User: A serine near this target's C-terminus meets both CDR1 and CDR3 of a nanobody. What else makes up the site?

The target is a bacterial DUF4878 domain-containing protein: MKTRGLISRQVGSYGAATVLSVLTLAVFAYSKDTGPESTVRRYHQSIIDGEISDLAKVTIGTDGAQEQLRMIVTGALRQSEGVTLGRVRQDGREAYADVVYVLPGGRGMTTLRFMVRKPNLKWKIDSEGTLRLLSRMNQFE

The starting nanobody is: QVQLQESGGGLVQAGGSLRLSCAASGNTDEVNGIGWYRQAPGKEREFVAAIINERLTVYADSVKGRFTISRDNAKNTVYLQMNSLKPEDTAVYYCASIGGEYWGQGTQVTVSS

A model of the two together, with the target as the first chain:
């Protein structure tokens, strides 16, 4: 019995998510609309849509840190069949948001933890803080 | 404290290959995500590749398909296999923790045309 879906074979070439990734991200975006969750969703959606100017609106940090984080998340999205929001823990103007990337071929999942801060009226991803968390990823998995 | 030491750089003709090594020592439990960065003369340092965990590797578009990052946990060493080298790959290559907390001293890679 064949179980092949209508999955795009160009996932890795364009930085776009697979068909499964798009469906998961649609549910992801629909389920949360405020606070740090919305910020993380907009960040991922901006990368999927190729809207680089929108990334700057939802991140803080040096240009180098923002670029490095963008490249890491782009790579994660290119390698995954789906992405979903995991645990989010908020304490005042700081939050940690787990994003779970579903790997192809039933190989399980990998999680990246984002540091999100509210330095003024809007939540933004702290790119330097997030990179430091990614540097120590073994404590999350 | 973590110390990172690169090795494997050198001079190679275009089309050739090199493997860089990044040996980690000290409190290596504090560093799991390791990246390779490079800086050519007169340019800003740029991201090349990272291995964040055993399942996630990421590459800059300029090196994707030519470079492969890998890890040997028994040796606490991260490797960068560089194939199909081009003159524009000429740079000092650094390994570093992704968060920028620990940096190696750098190793020169020179690709002649």
């Amino acid at each position: 019995m064949k179980t092949r879906g209508l999955i795009s074979r160009q996932v890795g070439s364009y930085g776009a998510a697979t068909v499964l990734s798009v469906l998961t991200l649609a549910v992801f975006a629909y389920s949360k609309d405020t606070g740090p969750e919305s910020t993380v969703r907009r960040y991922h959606q901006s990368i999927i849509d190729g809207e680089i100017s929108d990334l700057a609106k939802v991140t803080i940090g040096t240009d180098g840190a923002q670029e490095q984080l963008r490249m890491i998340v782009t790579g994660a999205l290119r390698q995954s069949e789906g992405v979903t929001l995991g645990r989010v823990r908020q304490d005042g103007r700081e939050a940690y948001a787990d994003v779970v990337y579903v790997l192809p071929g039933g190989r399980g999942m990998t999680t990246l933890r984002f540091m999100v801060r509210k330095p003024n009226l809007k939540w933004k991803i702290d790119s330097e803080g997030t990179l430091r968390l990614l540097s120590r990823m073994n404590q999350f998995e | 404290q973590v110390q990172l030491q690169e090795s494997g750089g050198g001079l190679v003709q275009a089309g050739g290959s090199l493997r860089l090594s990044c040996a980690a020592s000290g409190n290596t439990d504090e560093v799991n995500g390791i990246g390779w960065y490079r800086q050519a003369p007169g340019k800003e340092r740029e991201f090349v590749a990272a291995i964040i965990n055993e399942r996630l590797t990421v590459y800059a578009d300029s090196v994707k398909g030519r470079f492969t990052i890998s890890r040997d946990n028994a040796k606490n060493t991260v490797y960068l296999q560089m194939n199909s080298l081009k003159p524009e790959d000429t740079a000092v290559y650094y390994c570093a923790s992704i968060g920028g907390e620990y940096w190696g001293q750098g190793t020169q890679v020179t690709v002649s045309s």

Expert: That serine, S135, forms backbone hydrogen bonds with binder N32 and G33 and touches binder I98. CDR2 lies against target I72, A76 and L112, while framework residues meet target Q68 and M71. Numbering is sequential along each chain, not by an antibody scheme. The structures and changes in binding described here are all computed, and none is measured.

User: What does the swap I52W do in CDR2?

Expert: The variant ranks far lower, so the starting design remains the incumbent. I52 rests against target I72. Tryptophan cannot be placed reliably, so crowding is only a plausible explanation.

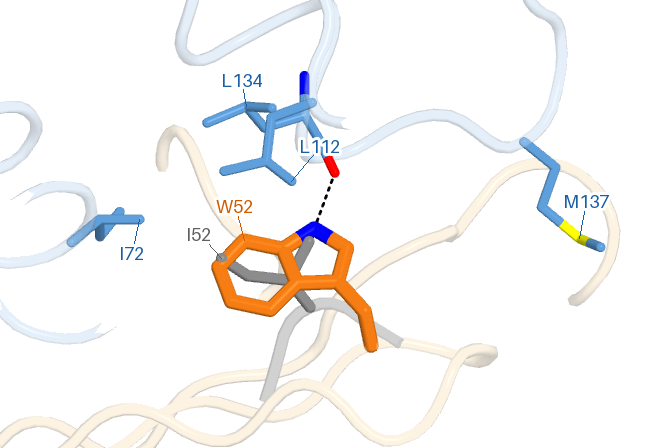
I52W, with the old side chain gray, the new one orange, and target I72, L112, L134 and M137 blue. Here and below, any dashes link polar atoms that lie close in one sampled model; the text counts only contacts that most of the models share.

User: And L56I, in the same loop?

Expert: It is predicted to bind better and becomes the incumbent. Isoleucine keeps leucine's contacts with target A76 and L112 and adds T110, so branching nearer the backbone may suit this patch. Elsewhere, binder N32 gains a hydrogen bond to target L134's backbone, while binder D61 loses its salt bridge to target R78.

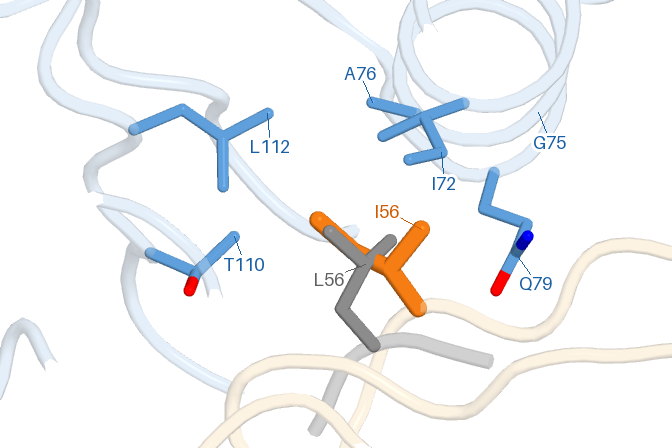
L56I beside target A76, T110 and L112.

User: How does V58F fare, further along CDR2?

Expert: It ranks far below the incumbent. Valine sits against target M71 and I72, whereas phenylalanine's position is uncertain. The ring may be too large to fit against that helix.

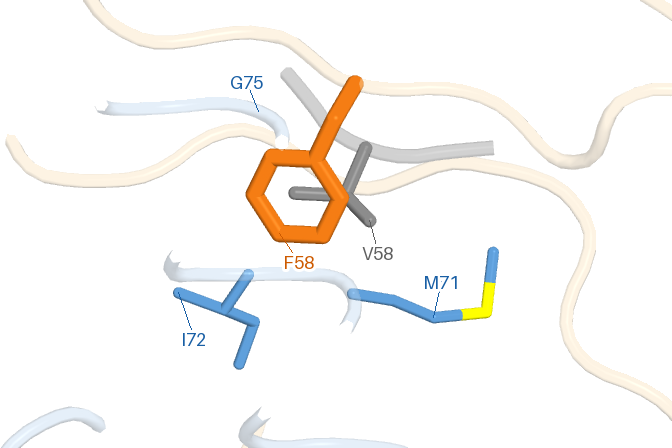
V58F with target M71, I72 and G75.

User: What about V58A?

Expert: This swap is predicted to be helpful and is kept alongside L56I. Alanine still touches target M71 and I72, and binder A60 now reaches M71, although binder I56 loses target L112. A smaller side chain may let the nanobody settle closer to the helix.

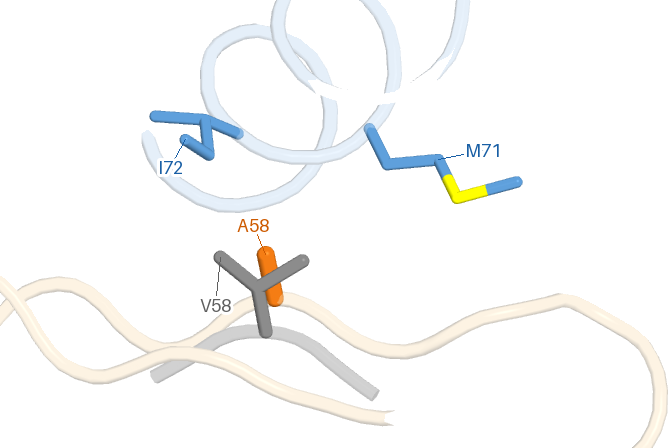
V58A with target M71 and I72.

User: What happens with I98V in CDR3?

Expert: The variant ranks higher and takes over as incumbent. Valine retains the packing against target L134 and S135, and its backbone gains hydrogen bonds to target Q68 and S135. Binder G33 and I52 also pick up contacts with L134. Trimming the side chain perhaps gives the backbone a better approach.

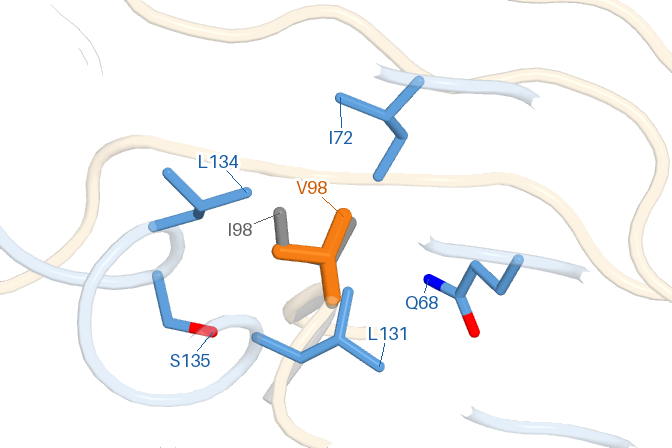
I98V among target Q68, L131, L134 and S135.

User: And R55I in CDR2?

Expert: It is predicted to be harmless but no help, so R55 stays. Both side chains touch target L103 and T110, and a hydrogen bond to target M109's backbone gives way to one from the binder's backbone to target Q79. The positive charge appears dispensable.

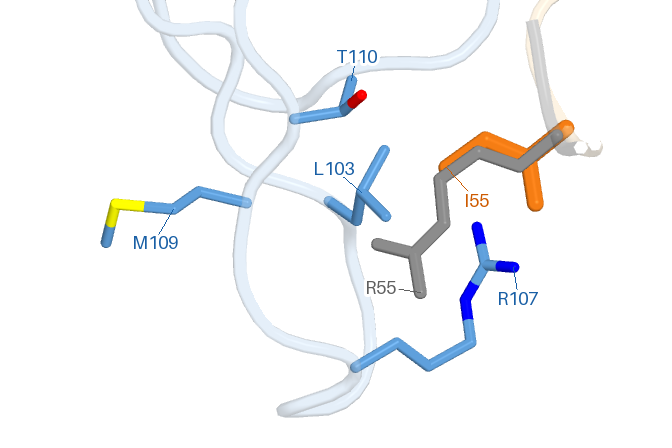
R55I near target L103, M109 and T110.

User: What does V31L do in CDR1?

Expert: The ranking hardly moves, and the incumbent stands. Either residue only grazes target S135 and M137. A new backbone hydrogen bond between binder E30 and M137 brings no evident benefit.

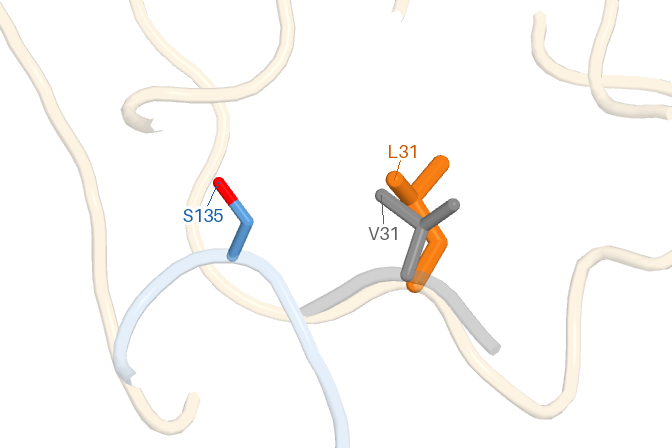
V31L beside target S135.

User: How about I56W?

Expert: It is predicted to bind far worse. Tryptophan keeps the contacts with target A76 and T110 and adds Y101, but binder N32, G33 and N53 lose hydrogen bonds to the backbone of target R136, L134 and T111, respectively. Its bulk may push both loops out of position.

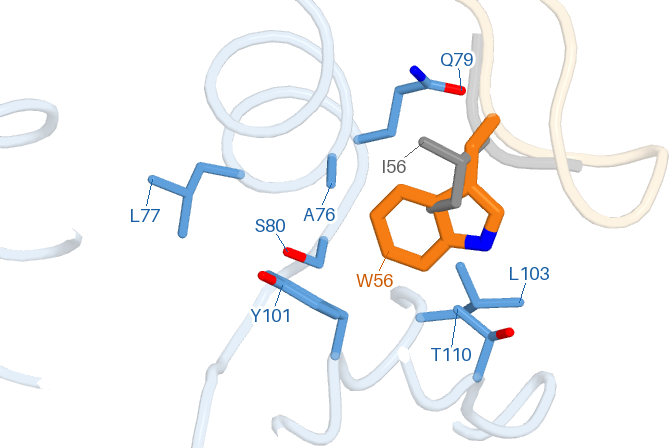
I56W among target A76, Y101, L103 and T110.

User: And N32R in CDR1?

Expert: That variant ranks lower. Arginine keeps the backbone pairing with target S135 and touches target R136 and M137, but lacks asparagine's hydrogen bonds to the backbone of target L134 and R136. A new salt bridge from binder E101 to R136 apparently cannot compensate.

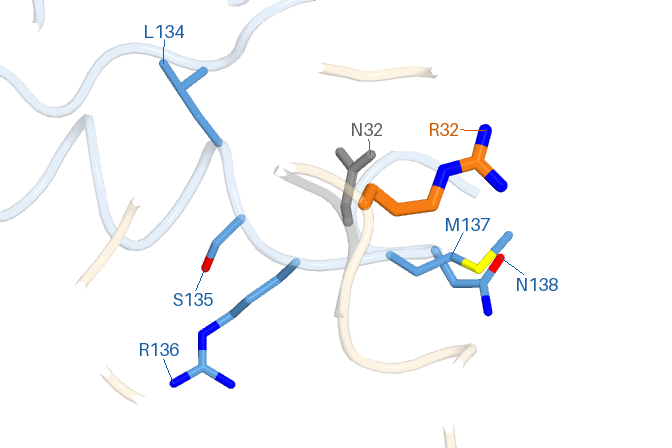
N32R with target L134, S135, R136 and M137.

User: What comes of D29S, also in CDR1?

Expert: Predicted binding is about the same, and the swap is not kept. Aspartate and serine both just brush target M137, which suggests a peripheral position.

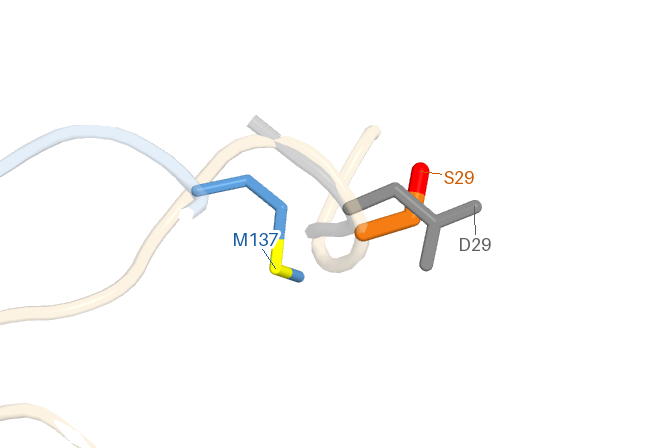
D29S near target M137.

User: What about V31Y?

Expert: It ranks about level with the incumbent, which stays. Valine skims target S135 and M137, and tyrosine only S135. As with leucine, the added bulk seems to find little to engage.

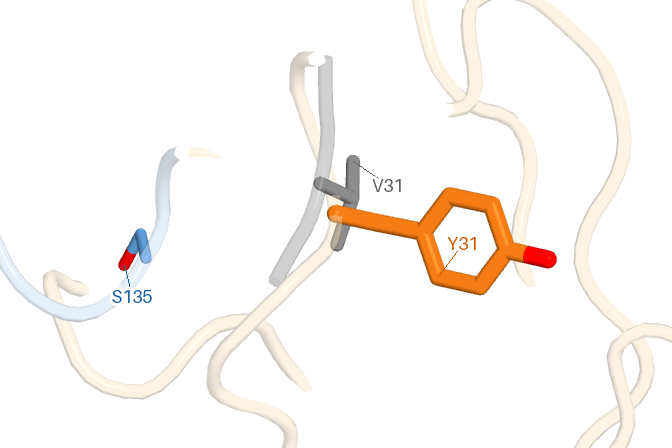
V31Y beside target S135.

User: How does T57Y fare in CDR2?

Expert: The swap is predicted to be harmful. The backbone still bonds to target Q79, but threonine's side-chain hydrogen bond to it is replaced by ring packing. Binder N32 and V98 also lose hydrogen bonds. A hydroxyl close to the backbone probably matches this glutamine better.

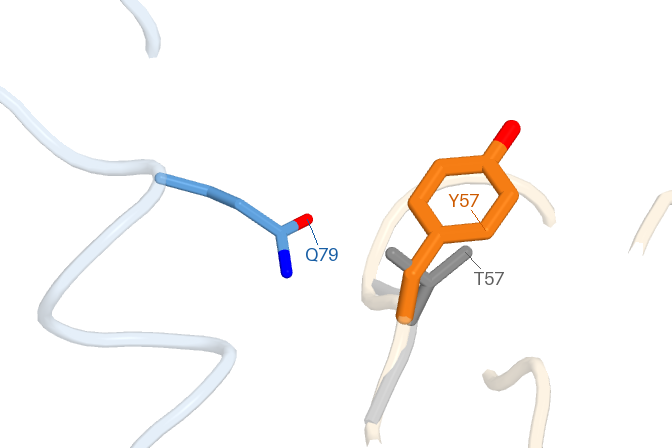
T57Y with target Q79.

User: And E30D in CDR1?

Expert: It is predicted to be neutral, so E30 remains. Both acids make only glancing contact with target S135, R136 and M137, which may be why length matters little.

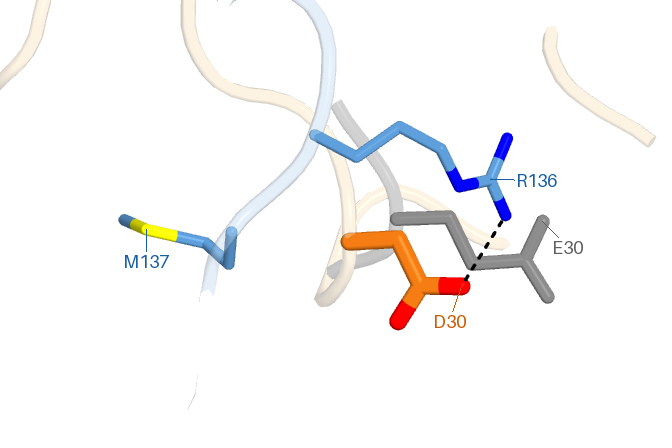
E30D near target R136 and M137.

User: What does I56Y do?

Expert: It ranks far lower. Tyrosine adds target L112 to the A76 and T110 contacts, yet binder N32, G33 and N53 lose the same hydrogen bonds as with tryptophan. Again, a large ring seems to unsettle the wider interface.

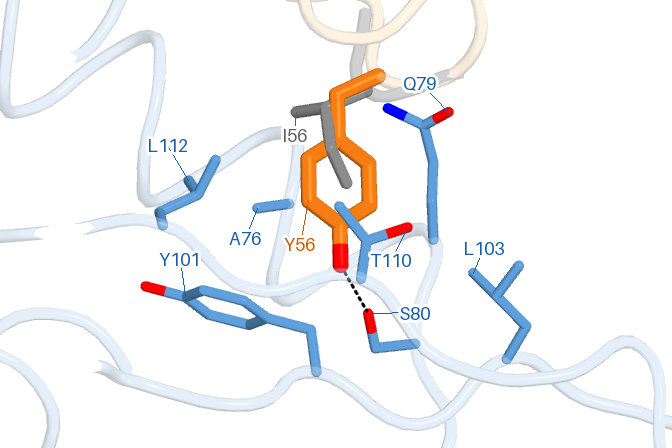
I56Y among target A76, T110 and L112.

User: And I56F?

Expert: This variant is predicted to bind worse, though the drop is smaller than with the other rings. Beyond target A76 and T110, phenylalanine reaches Q79, Y101, L103 and L112, while binder N32 and R55 lose hydrogen bonds to the target's backbone. Those from binder G33 and N53 survive, possibly softening the penalty.

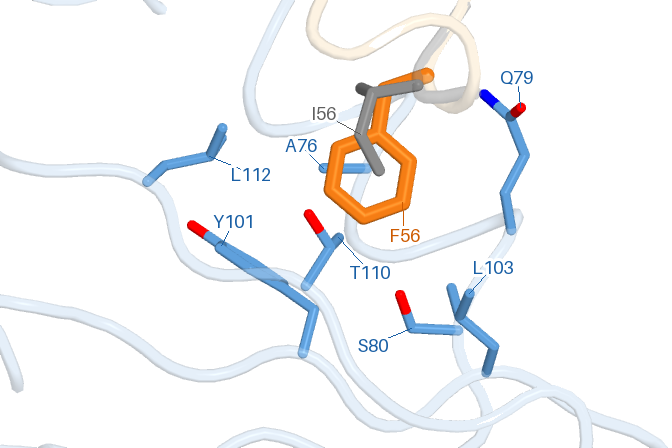
I56F among target A76, Q79, Y101, L103, T110 and L112.

User: What happens with N32F?

Expert: It ranks below the incumbent. Like arginine, phenylalanine preserves the backbone pairing with target S135 and lies against target R136 and M137, but gives up the hydrogen bonds to target L134 and R136. Both results suggest that asparagine's small amide matters here.

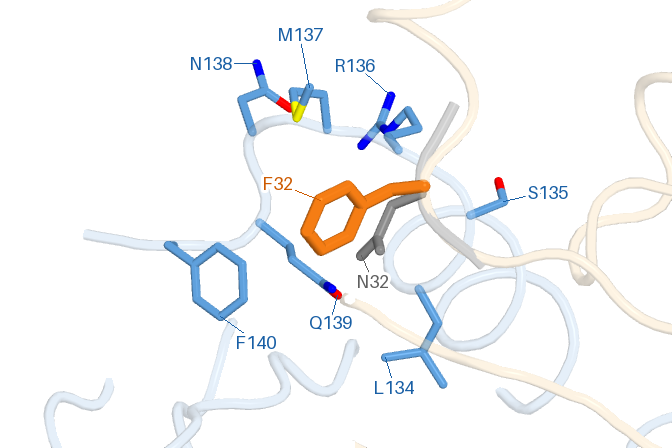
N32F with target L134, S135, R136 and M137.

User: Which design ranks highest overall?

Expert: The incumbent carrying L56I, V58A and I98V, which is predicted to bind far better than the start and has a confidently modelled interface.

Its sequence is: QVQLQESGGGLVQAGGSLRLSCAASGNTDEVNGIGWYRQAPGKEREFVAAIINERITAYADSVKGRFTISRDNAKNTVYLQMNSLKPEDTAVYYCASVGGEYWGQGTQVTVSS

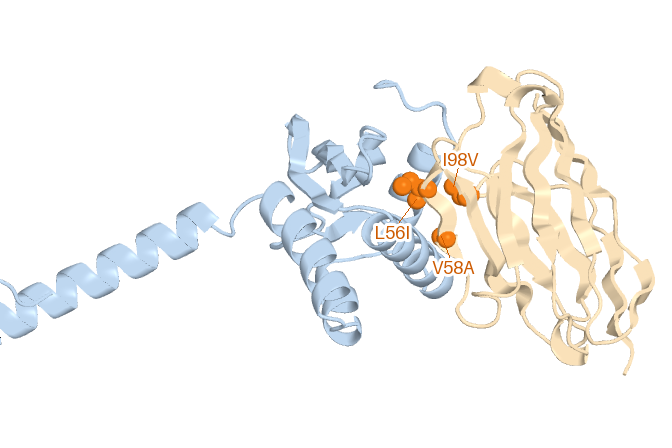
The whole final complex, with the target pale blue, the binder pale orange, and the side chains changed by L56I, V58A and I98V as orange spheres.

User: What does this target want from a binder?

Expert: The predictions favor compact nonpolar side chains: binder I52 against target I72 and L134, I56 against target A76 and T110, A58 against target I72, and V98 against target L134 and S135. They also favor short polar side chains where hydrogen bonds form, with binder N32 reaching the backbone around target S135 and binder T57 meeting target Q79. Binder G33, Y37, F47 and N53 support the modelled interface too, though no swap tests them.

The swaps at binder positions 29, 30, 31 and 55 make little difference. The predictions argue against tryptophan at 52, aromatic rings at 56, tyrosine at 57, phenylalanine at 58, and arginine or phenylalanine at 32. Extra local contact appears to be a poor trade when it costs hydrogen bonds to this target's backbone.